The target was a STAS-like domain-containing protein from Weeksellaceae.

Target sequence: MIYNLMATLYIKDFSTTPGVRSRDEGPYSGEEFRNTILEPAIRESLKSGEKIKVVLDGTLGYATSFLEEVFGGIVRSFGYDNIKRLIEVVSIQRPYYIDDVNEYMNDAKNMGRAVR

Starting nanobody, numbered sequentially along its chain: DVQLVESGGGLVNPGGSLRLSCAASGRTFLIAAMGWFRQAPGKEREFVVAINRRGDTYDAVSLEGRFTISRDNAKNTVYLQINSLRPEDTAVYYCASVDFIFPRLIKRPDAWKYWGQGTLVTVSS

This is the structural model for those sequences.
């Protein structure tokens, strides 16, 4: 039996051509992916402590607004510390997306602090 | 939402074979895995087989390879091939799907989200 310590989510399974931020702007939006797939998975991850690997490879690319909605959004929803503990983001084909995602997560963390 | 419709059940002789189908429709991008469970009269629902998007399959050890799952991605359909049918295989067979599942939970019915109506397989004695 192969032992698997981490579940894997591929954004390409949602869409190979992901859209932009909001459901109102078009199909396969960051809002739709976050609300229908990623956040439910994170709620399960919080219960069990098991981590989720989110793979960005295999799409035609991402709008910055898609990535910010998804990754900034989960930080706003669950908190930076929870997301850093539970979520690993993988982008081998385009490593610069990792820098973008980290920026969006950090900005979402700092936005909450700045609103105090 | 995802809708699942099973077909192919019926009465078969011992030693025979049967192929069940499960067609998915609706928001099929939600389907991370599809699987088959069965429920014999007076028993709890039990795991039979499953397949994920990558083609990895999971099966119940007690069924010893008599049950094979396959997938047609173009039709959003999975098939259950049942070979060497025995009277104890008599059950209602259910198709299920799930949006996200940790692999360690794949054999648990309560980890699955969408269910078909079931199709009855009866193996004559």
């Amino acid at each position: 039996m192969i032992y698997n310590l981490m579940a894997t989510l591929y954004i390409k399974d949602f869409s190979t051509t992901p859209g932009v931020r909001s459901r109102d702007e078009g199909p396969y939006s960051g809002e739709e992916f976050r609300n229908t797939i990623l956040e439910p998975a994170i709620r399960e991850s919080l219960k069990s402590g098991e981590k989720i690997k989110v793979v960005l490879d295999g799409t035609l690319g991402y709008a910055t607004s898609f990535l910010e909605e998804v990754f900034g959004g989960i930080v706003r929803s669950f908190g930076y510390d929870n997301i850093k503990r539970l979520i690993e983001v993988v982008s081998i084909q385009r490593p610069y997306y990792i820098d973008d995602v980290n920026e969006y997560m950090n900005d979402a963390k700092n936005m909450g602090r700045a609103v105090r | 939402d995802v809708q699942l419709v099973e077909s192919g059940g019926g009465l078969v002789n011992p030693g025979g074979s049967l192929r069940l189908s499960c067609a998915a429709s609706g928001r099929t991008f939600l389907i991370a895995a599809m699987g088959w469970f069965r429920q014999a009269p007076g028993k709890e629902r039990e795991f039979v087989v499953a397949i994920n998007r990558r083609g990895d399959t999971y099966d119940a050890v007690s069924l010893e390879g008599r049950f094979t799952i396959s997938r047609d991605n173009a039709k959003n359909t999975v098939y259950l091939q049942i070979n060497s049918l025995r009277p104890e295989d008599t059950a209602v067979y259910y198709c299920a799907s799930v949006d996200f599942i940790f692999p360690r939970l794949i054999k648990r019915p309560d980890a699955w989200k969408y269910w078909g109506q079931g199709t009855l397989v009866t193996v004559s004695s």

All structures and binding effects described here were computed in silico, and none was measured.

The first candidate combined F29L, R53K and F102E, and it underperformed the starting design by a wide margin in silico. In that design, Phe29 of the binder's CDR1 lay against the target's Phe14, Tyr28, Glu32 and Ile37, and Arg53 of CDR2 touched Asp13. Phe102 of CDR3 rested among the target's Ala7, Glu44, Ser45, Glu50 and Ile52. The candidate could not be placed reliably, so its contacts were unknown. Putting a carboxylate between two target glutamates was a plausible liability, although the other substitutions may have contributed.

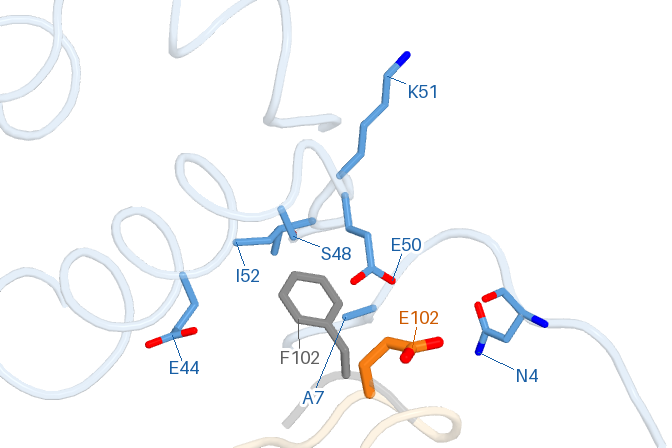
F102E overlaid on the earlier pose near target Ala7, Glu44, Glu50 and Ile52, with the old side chain gray, the new one orange and the target's residues blue. These views use one predicted model apiece and draw its polar contacts as dashes; a bond that most other predictions lack is treated as absent in the text.

Next came F100M with F102I, a pair that also underperformed heavily in silico. The binder's Phe100 had covered a nonpolar patch formed by the target's Ala7, Leu9, Ala41 and Ile52, next to the Phe102 site. Both replacements were hydrophobic, yet no dependable binding mode emerged. Hydrophobicity alone was apparently insufficient for this part of CDR3.

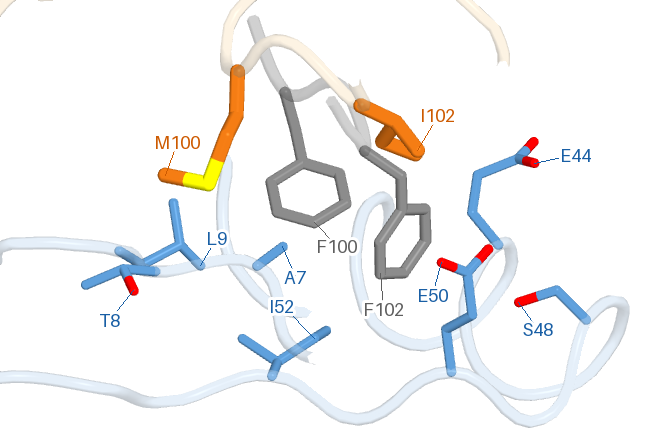
F100M and F102I overlaid on the earlier pose, beside target Ala7, Leu9, Glu44 and Ile52.

A candidate carrying F29Y, R104S and D110E underperformed in silico. The binder's Arg104 had formed a salt bridge with Glu50 in a target loop, which a short, neutral serine could not reproduce. Tyrosine kept the ring at position 29, and Asp110 had made no lasting contact with the target. Losing the charge pair was a reasonable suspect, but the new complex was too uncertain to confirm it.

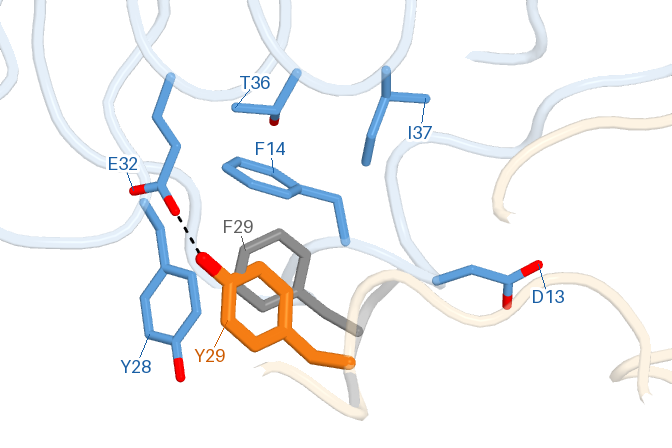
F29Y shown with target Phe14, Tyr28, Glu32 and Ile37.

With L30Y and F102N, the nanobody underperformed severely in silico. Its Leu30 had leaned on the target's helical Ile37, and tyrosine asked that site to accept a larger side chain. Asparagine replaced the broad nonpolar face of Phe102 with a small polar amide. Either could have spoiled the fit, and the prediction did not settle on an arrangement.

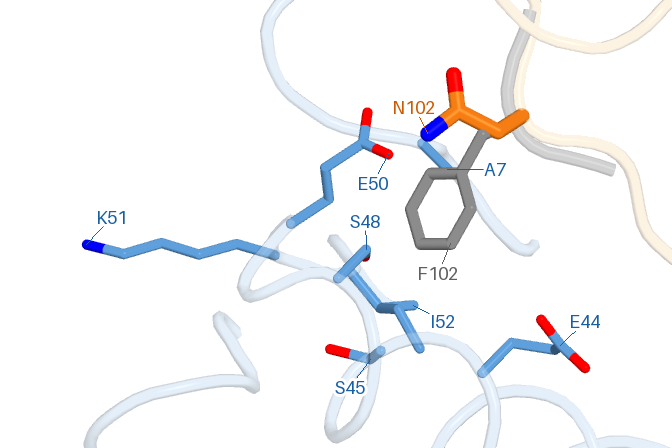
F102N overlaid on the earlier pose, among target Ala7, Glu44, Ser45, Glu50 and Ile52.

F29Y and R104S were then joined by R54Q, and this candidate underperformed by a large amount in silico. Arg54 in the binder's CDR2 had lain against the target's Tyr10 while pairing with Asp13. Glutamine can form hydrogen bonds but has no charge, so the candidate gave up salt bridges in both CDR2 and CDR3. Its position on the target was uncertain, but the steeper fall than with D110E as the third substitution suggested that Arg54 was useful.

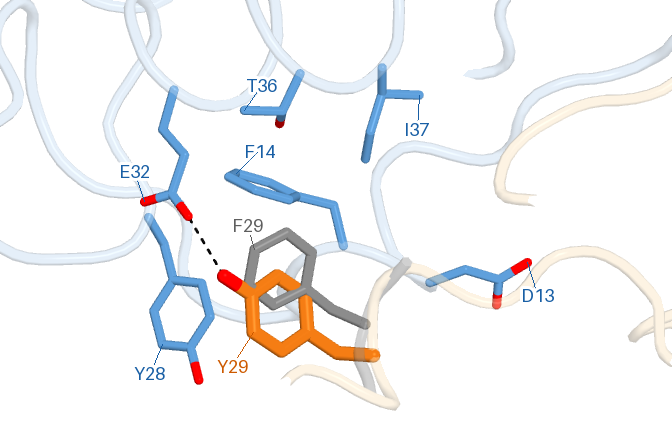
F29Y beside target Asp13, Phe14, Tyr28, Glu32 and Ile37.

Strong underperformance in silico followed from F29H, D99S and F102S together. Histidine offered a smaller, more polar ring to the target's Phe14 and Tyr28, while serine removed the ring that had reached Ala7 and Ile52. The binder's Asp99 had only grazed the target's Thr36. With no trustworthy complex to inspect, the loss of nonpolar surface was only a likely explanation.

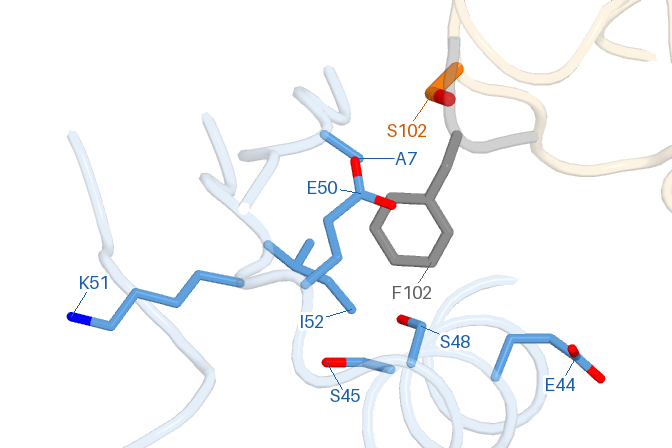
F102S shown with target Ala7, Glu44, Ser45, Glu50 and Ile52.

The combination of R27K, R54Q and F100Y greatly underperformed in silico. Arg27 in the binder's CDR1 had paired with the target's Glu32 while sitting near the like-charged Arg23, and lysine preserved that charge. Glutamine again removed the charge facing Asp13, and tyrosine brought a hydroxyl to the nonpolar patch around Leu9 and Ala41, where it might have lacked a partner. The candidate's placement remained unresolved, and the starting sequence was still the working design.

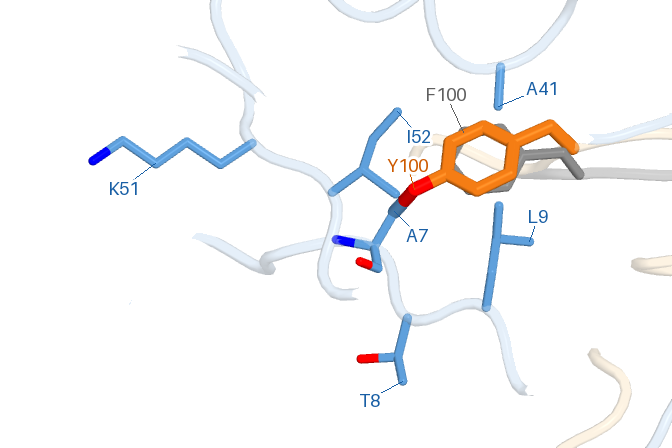
F100Y next to target Ala7, Leu9, Ala41 and Ile52.

F100V paired with D110E outperformed the working design in silico. The binder's smaller Val100 kept contact with the target's Leu9 and Ala41 while giving up Ala7 and Ile52. Nearby, the binder's Phe102 gained contact with Ala41 and Pro103 with Leu5, although Phe29 lost Glu32. Glu110, like the aspartate before it, had no persistent partner on the target. A compact side chain at position 100 may have let CDR3 settle more closely, but the two substitutions were not tested separately. Both passed into the new working design.

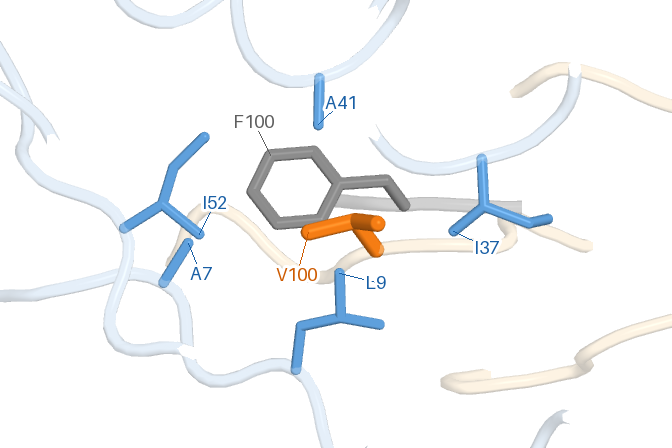
F100V shown with target Ala7, Leu9, Ala41 and Ile52.

On its own, P103A made the nanobody underperform drastically in silico. The binder's Pro103 had nestled against Leu5 and Met6 in a loop near the target's N-terminus, and with alanine no convincing complex was found. Proline both supplies a nonpolar ring and restricts the backbone, so it may have held CDR3 in shape as well as touching the target.

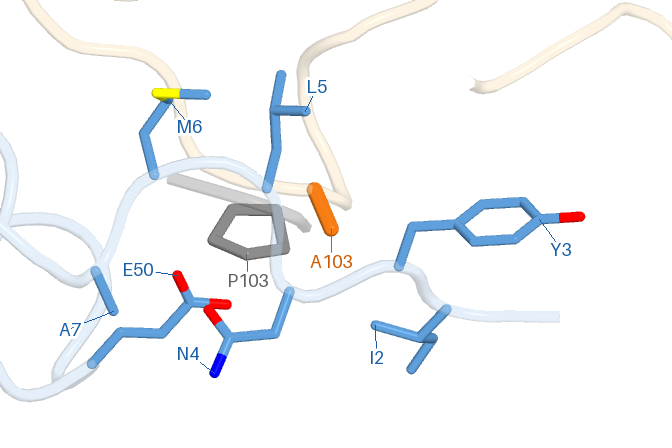
P103A beside target Asn4, Leu5, Met6 and Ala7.

A candidate with L30Y, R53Y and F102L underperformed the working design by far in silico. By this point the binder's Arg53 formed a salt bridge with the target's Asp13, which tyrosine could not maintain. Leucine lacked the flat ring with which Phe102 had spanned the target's strand residues Ala7 and Ile52 and helical Ala41, Glu44 and Ser45. Tyrosine at position 30 again added bulk near Ile37. The predicted geometry was too doubtful to separate these effects.

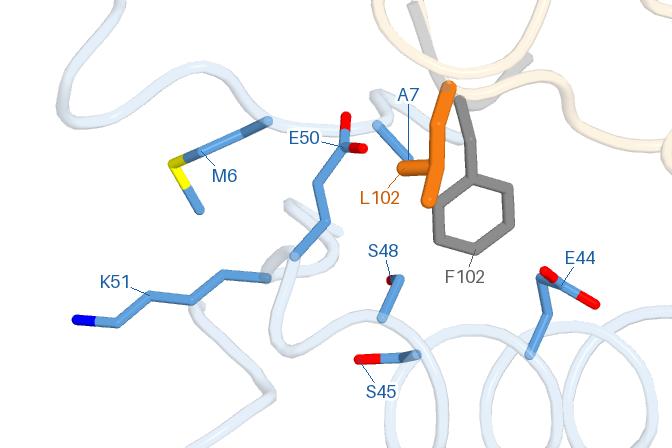
F102L overlaid on the earlier pose, near target Ala7, Glu44, Ser45 and Glu50.

The single substitution V98K underperformed in silico. Neither valine nor lysine at this CDR3 position touched the target consistently. Elsewhere, the binder's Leu105 lost contact with the target's Glu44, while Phe29 gained contact with Tyr28. A long, charged side chain may have disturbed the base of the loop, but the contacts gave no direct explanation.

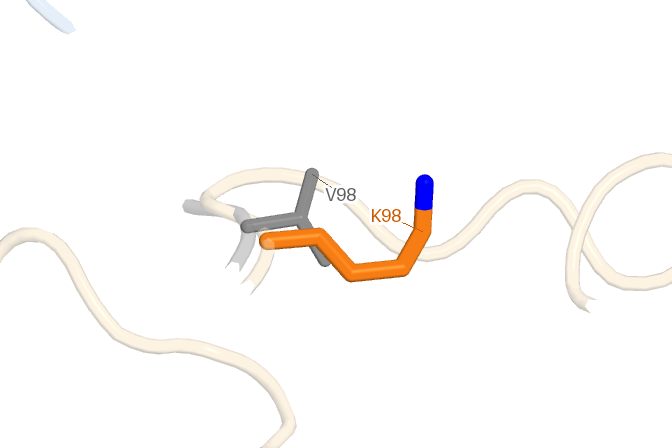
V98K, with no target residue close enough to be drawn.

Exchanging one isomer for another, L30I, gave a candidate that underperformed in silico. The binder's Ile30 met the target's Ile37 just as leucine had, so the contacts did not account for the difference. Isoleucine branches closer to the backbone, which may have suited CDR1 less well.

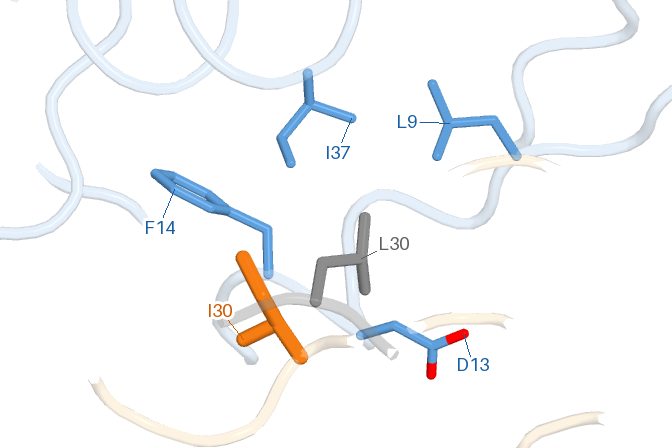
L30I shown with target Leu9, Asp13, Phe14 and Ile37.

With D99A alone, the candidate outperformed the working design by a wide margin in silico. The binder's Asp99 had only brushed the target's Thr36, and Ala99 made similarly faint contact with Leu9 and Ile37, while Phe29 picked up contact with Tyr28. So little new packing suggested that the benefit came from removing the carboxylate, since a charge is costly to strip of water beside a nonpolar surface. Serine had also removed this charge, but alongside F29H and F102S, which could have masked any benefit. D99A became part of the working design.

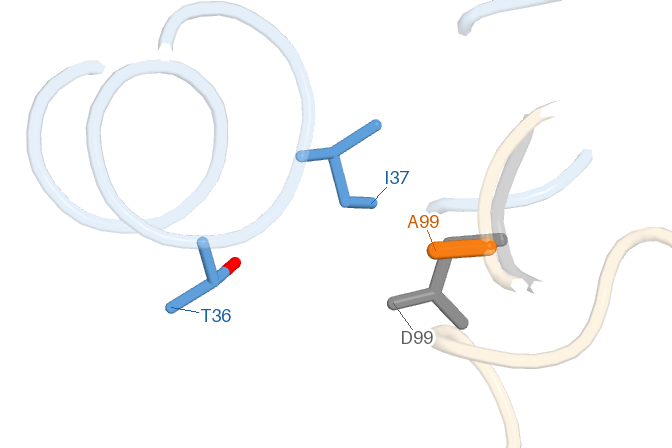
D99A next to target Thr36 and Ile37.

R27T, F29Y and A111G together outperformed that design in silico. The binder's Thr27 had no regular target contact, so the salt bridge to Glu32 disappeared along with the unfavorable approach to Arg23. Tyr29 lay against the target's Phe14, Tyr28, Glu32 and Ile37 and added a hydrogen bond to Glu32, while the binder's Leu30 lost its contact with Ile37. Position 111 had no stable target partner before or after. Tyrosine may thus have engaged Glu32 without the repulsion that came with arginine, although no substitution could be credited alone. Its earlier appearances had both included R104S and had kept Arg27. All three substitutions were carried forward.

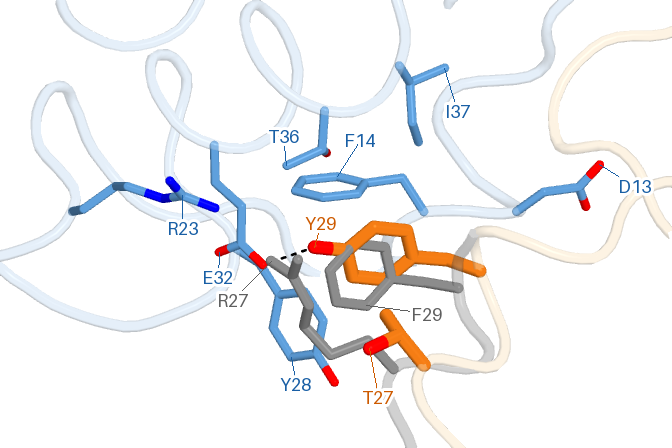
R27T and F29Y shown with target Phe14, Arg23, Tyr28, Glu32 and Ile37.

When R104Y was introduced, the candidate underperformed in silico. The binder's Arg104 had rested against the target's Glu50. Tyrosine touched Glu44, Ser48 and Glu50 and formed a hydrogen bond with Glu44, but the binder's Phe102 lost contact with Glu50. The added contacts evidently did not compensate. A positive charge probably suited this acidic region better, a reading also consistent with the R104S candidates.

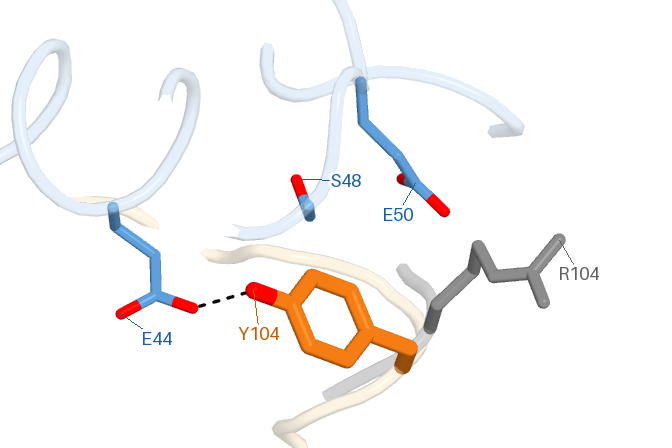
R104Y among target Glu44, Ser48 and Glu50.

A candidate combining Y29I and P103I underperformed sharply in silico. Isoleucine at binder position 29 could supply neither the ring that had met the target's Phe14 and Tyr28 nor the hydrogen bond to Glu32. At position 103 it offered nonpolar bulk for Leu5 and Met6 without proline's backbone constraint. No reliable binding mode was predicted, which echoed P103A, although either substitution could have been responsible.

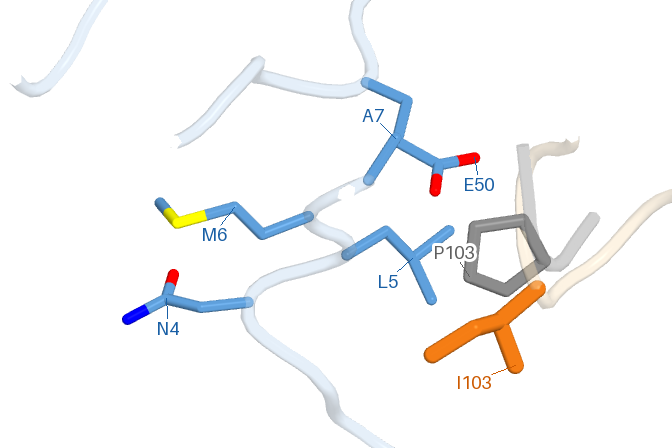
P103I beside target Asn4, Leu5, Met6 and Ala7.

The best design overall carried R27T, F29Y, D99A, F100V, D110E and A111G. It far outperformed the starting nanobody in silico, and its interface was predicted with confidence.

Its sequence was: DVQLVESGGGLVNPGGSLRLSCAASGTTYLIAAMGWFRQAPGKEREFVVAINRRGDTYDAVSLEGRFTISRDNAKNTVYLQINSLRPEDTAVYYCASVAVIFPRLIKRPEGWKYWGQGTLVTVSS

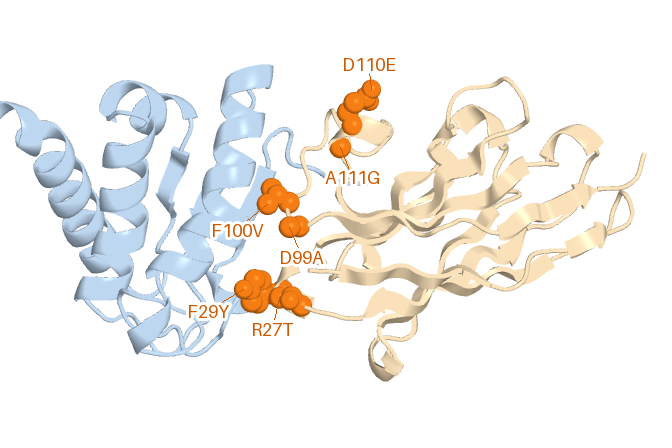
The whole final complex, with the target pale blue, the binder pale orange and the side chains that differ from the start as orange spheres.

The predictions favored a binder whose CDR3 covered the target's nonpolar surface with closely matched shapes. That meant a small, uncharged alanine at position 99, a compact valine at 100 against Leu9 and Ala41, phenylalanine at 102 between Ala7, Ile52 and the helix bearing Glu44, and proline at 103 against Leu5 and Met6. Single substitutions supported Ala99 and Pro103 directly, whereas the evidence for Val100 and Phe102 came from combinations. In CDR1, the predictions favored tyrosine at 29, with its ring against the target's Phe14, Tyr28 and Ile37 and its hydrogen bond to Glu32, and leucine at 30, which ended up against Thr36. Around this core, the preferred design kept Arg53 and Arg54 paired with the target's Asp13, and Arg104 beside Glu50.

The predictions disfavored aspartate at binder position 99, lysine at 98, isoleucine at 30 and tyrosine at 104. Every candidate that gave up Phe102, Pro103 or one of the arginines at 53, 54 and 104 also underperformed in silico, although most of those carried other substitutions as well.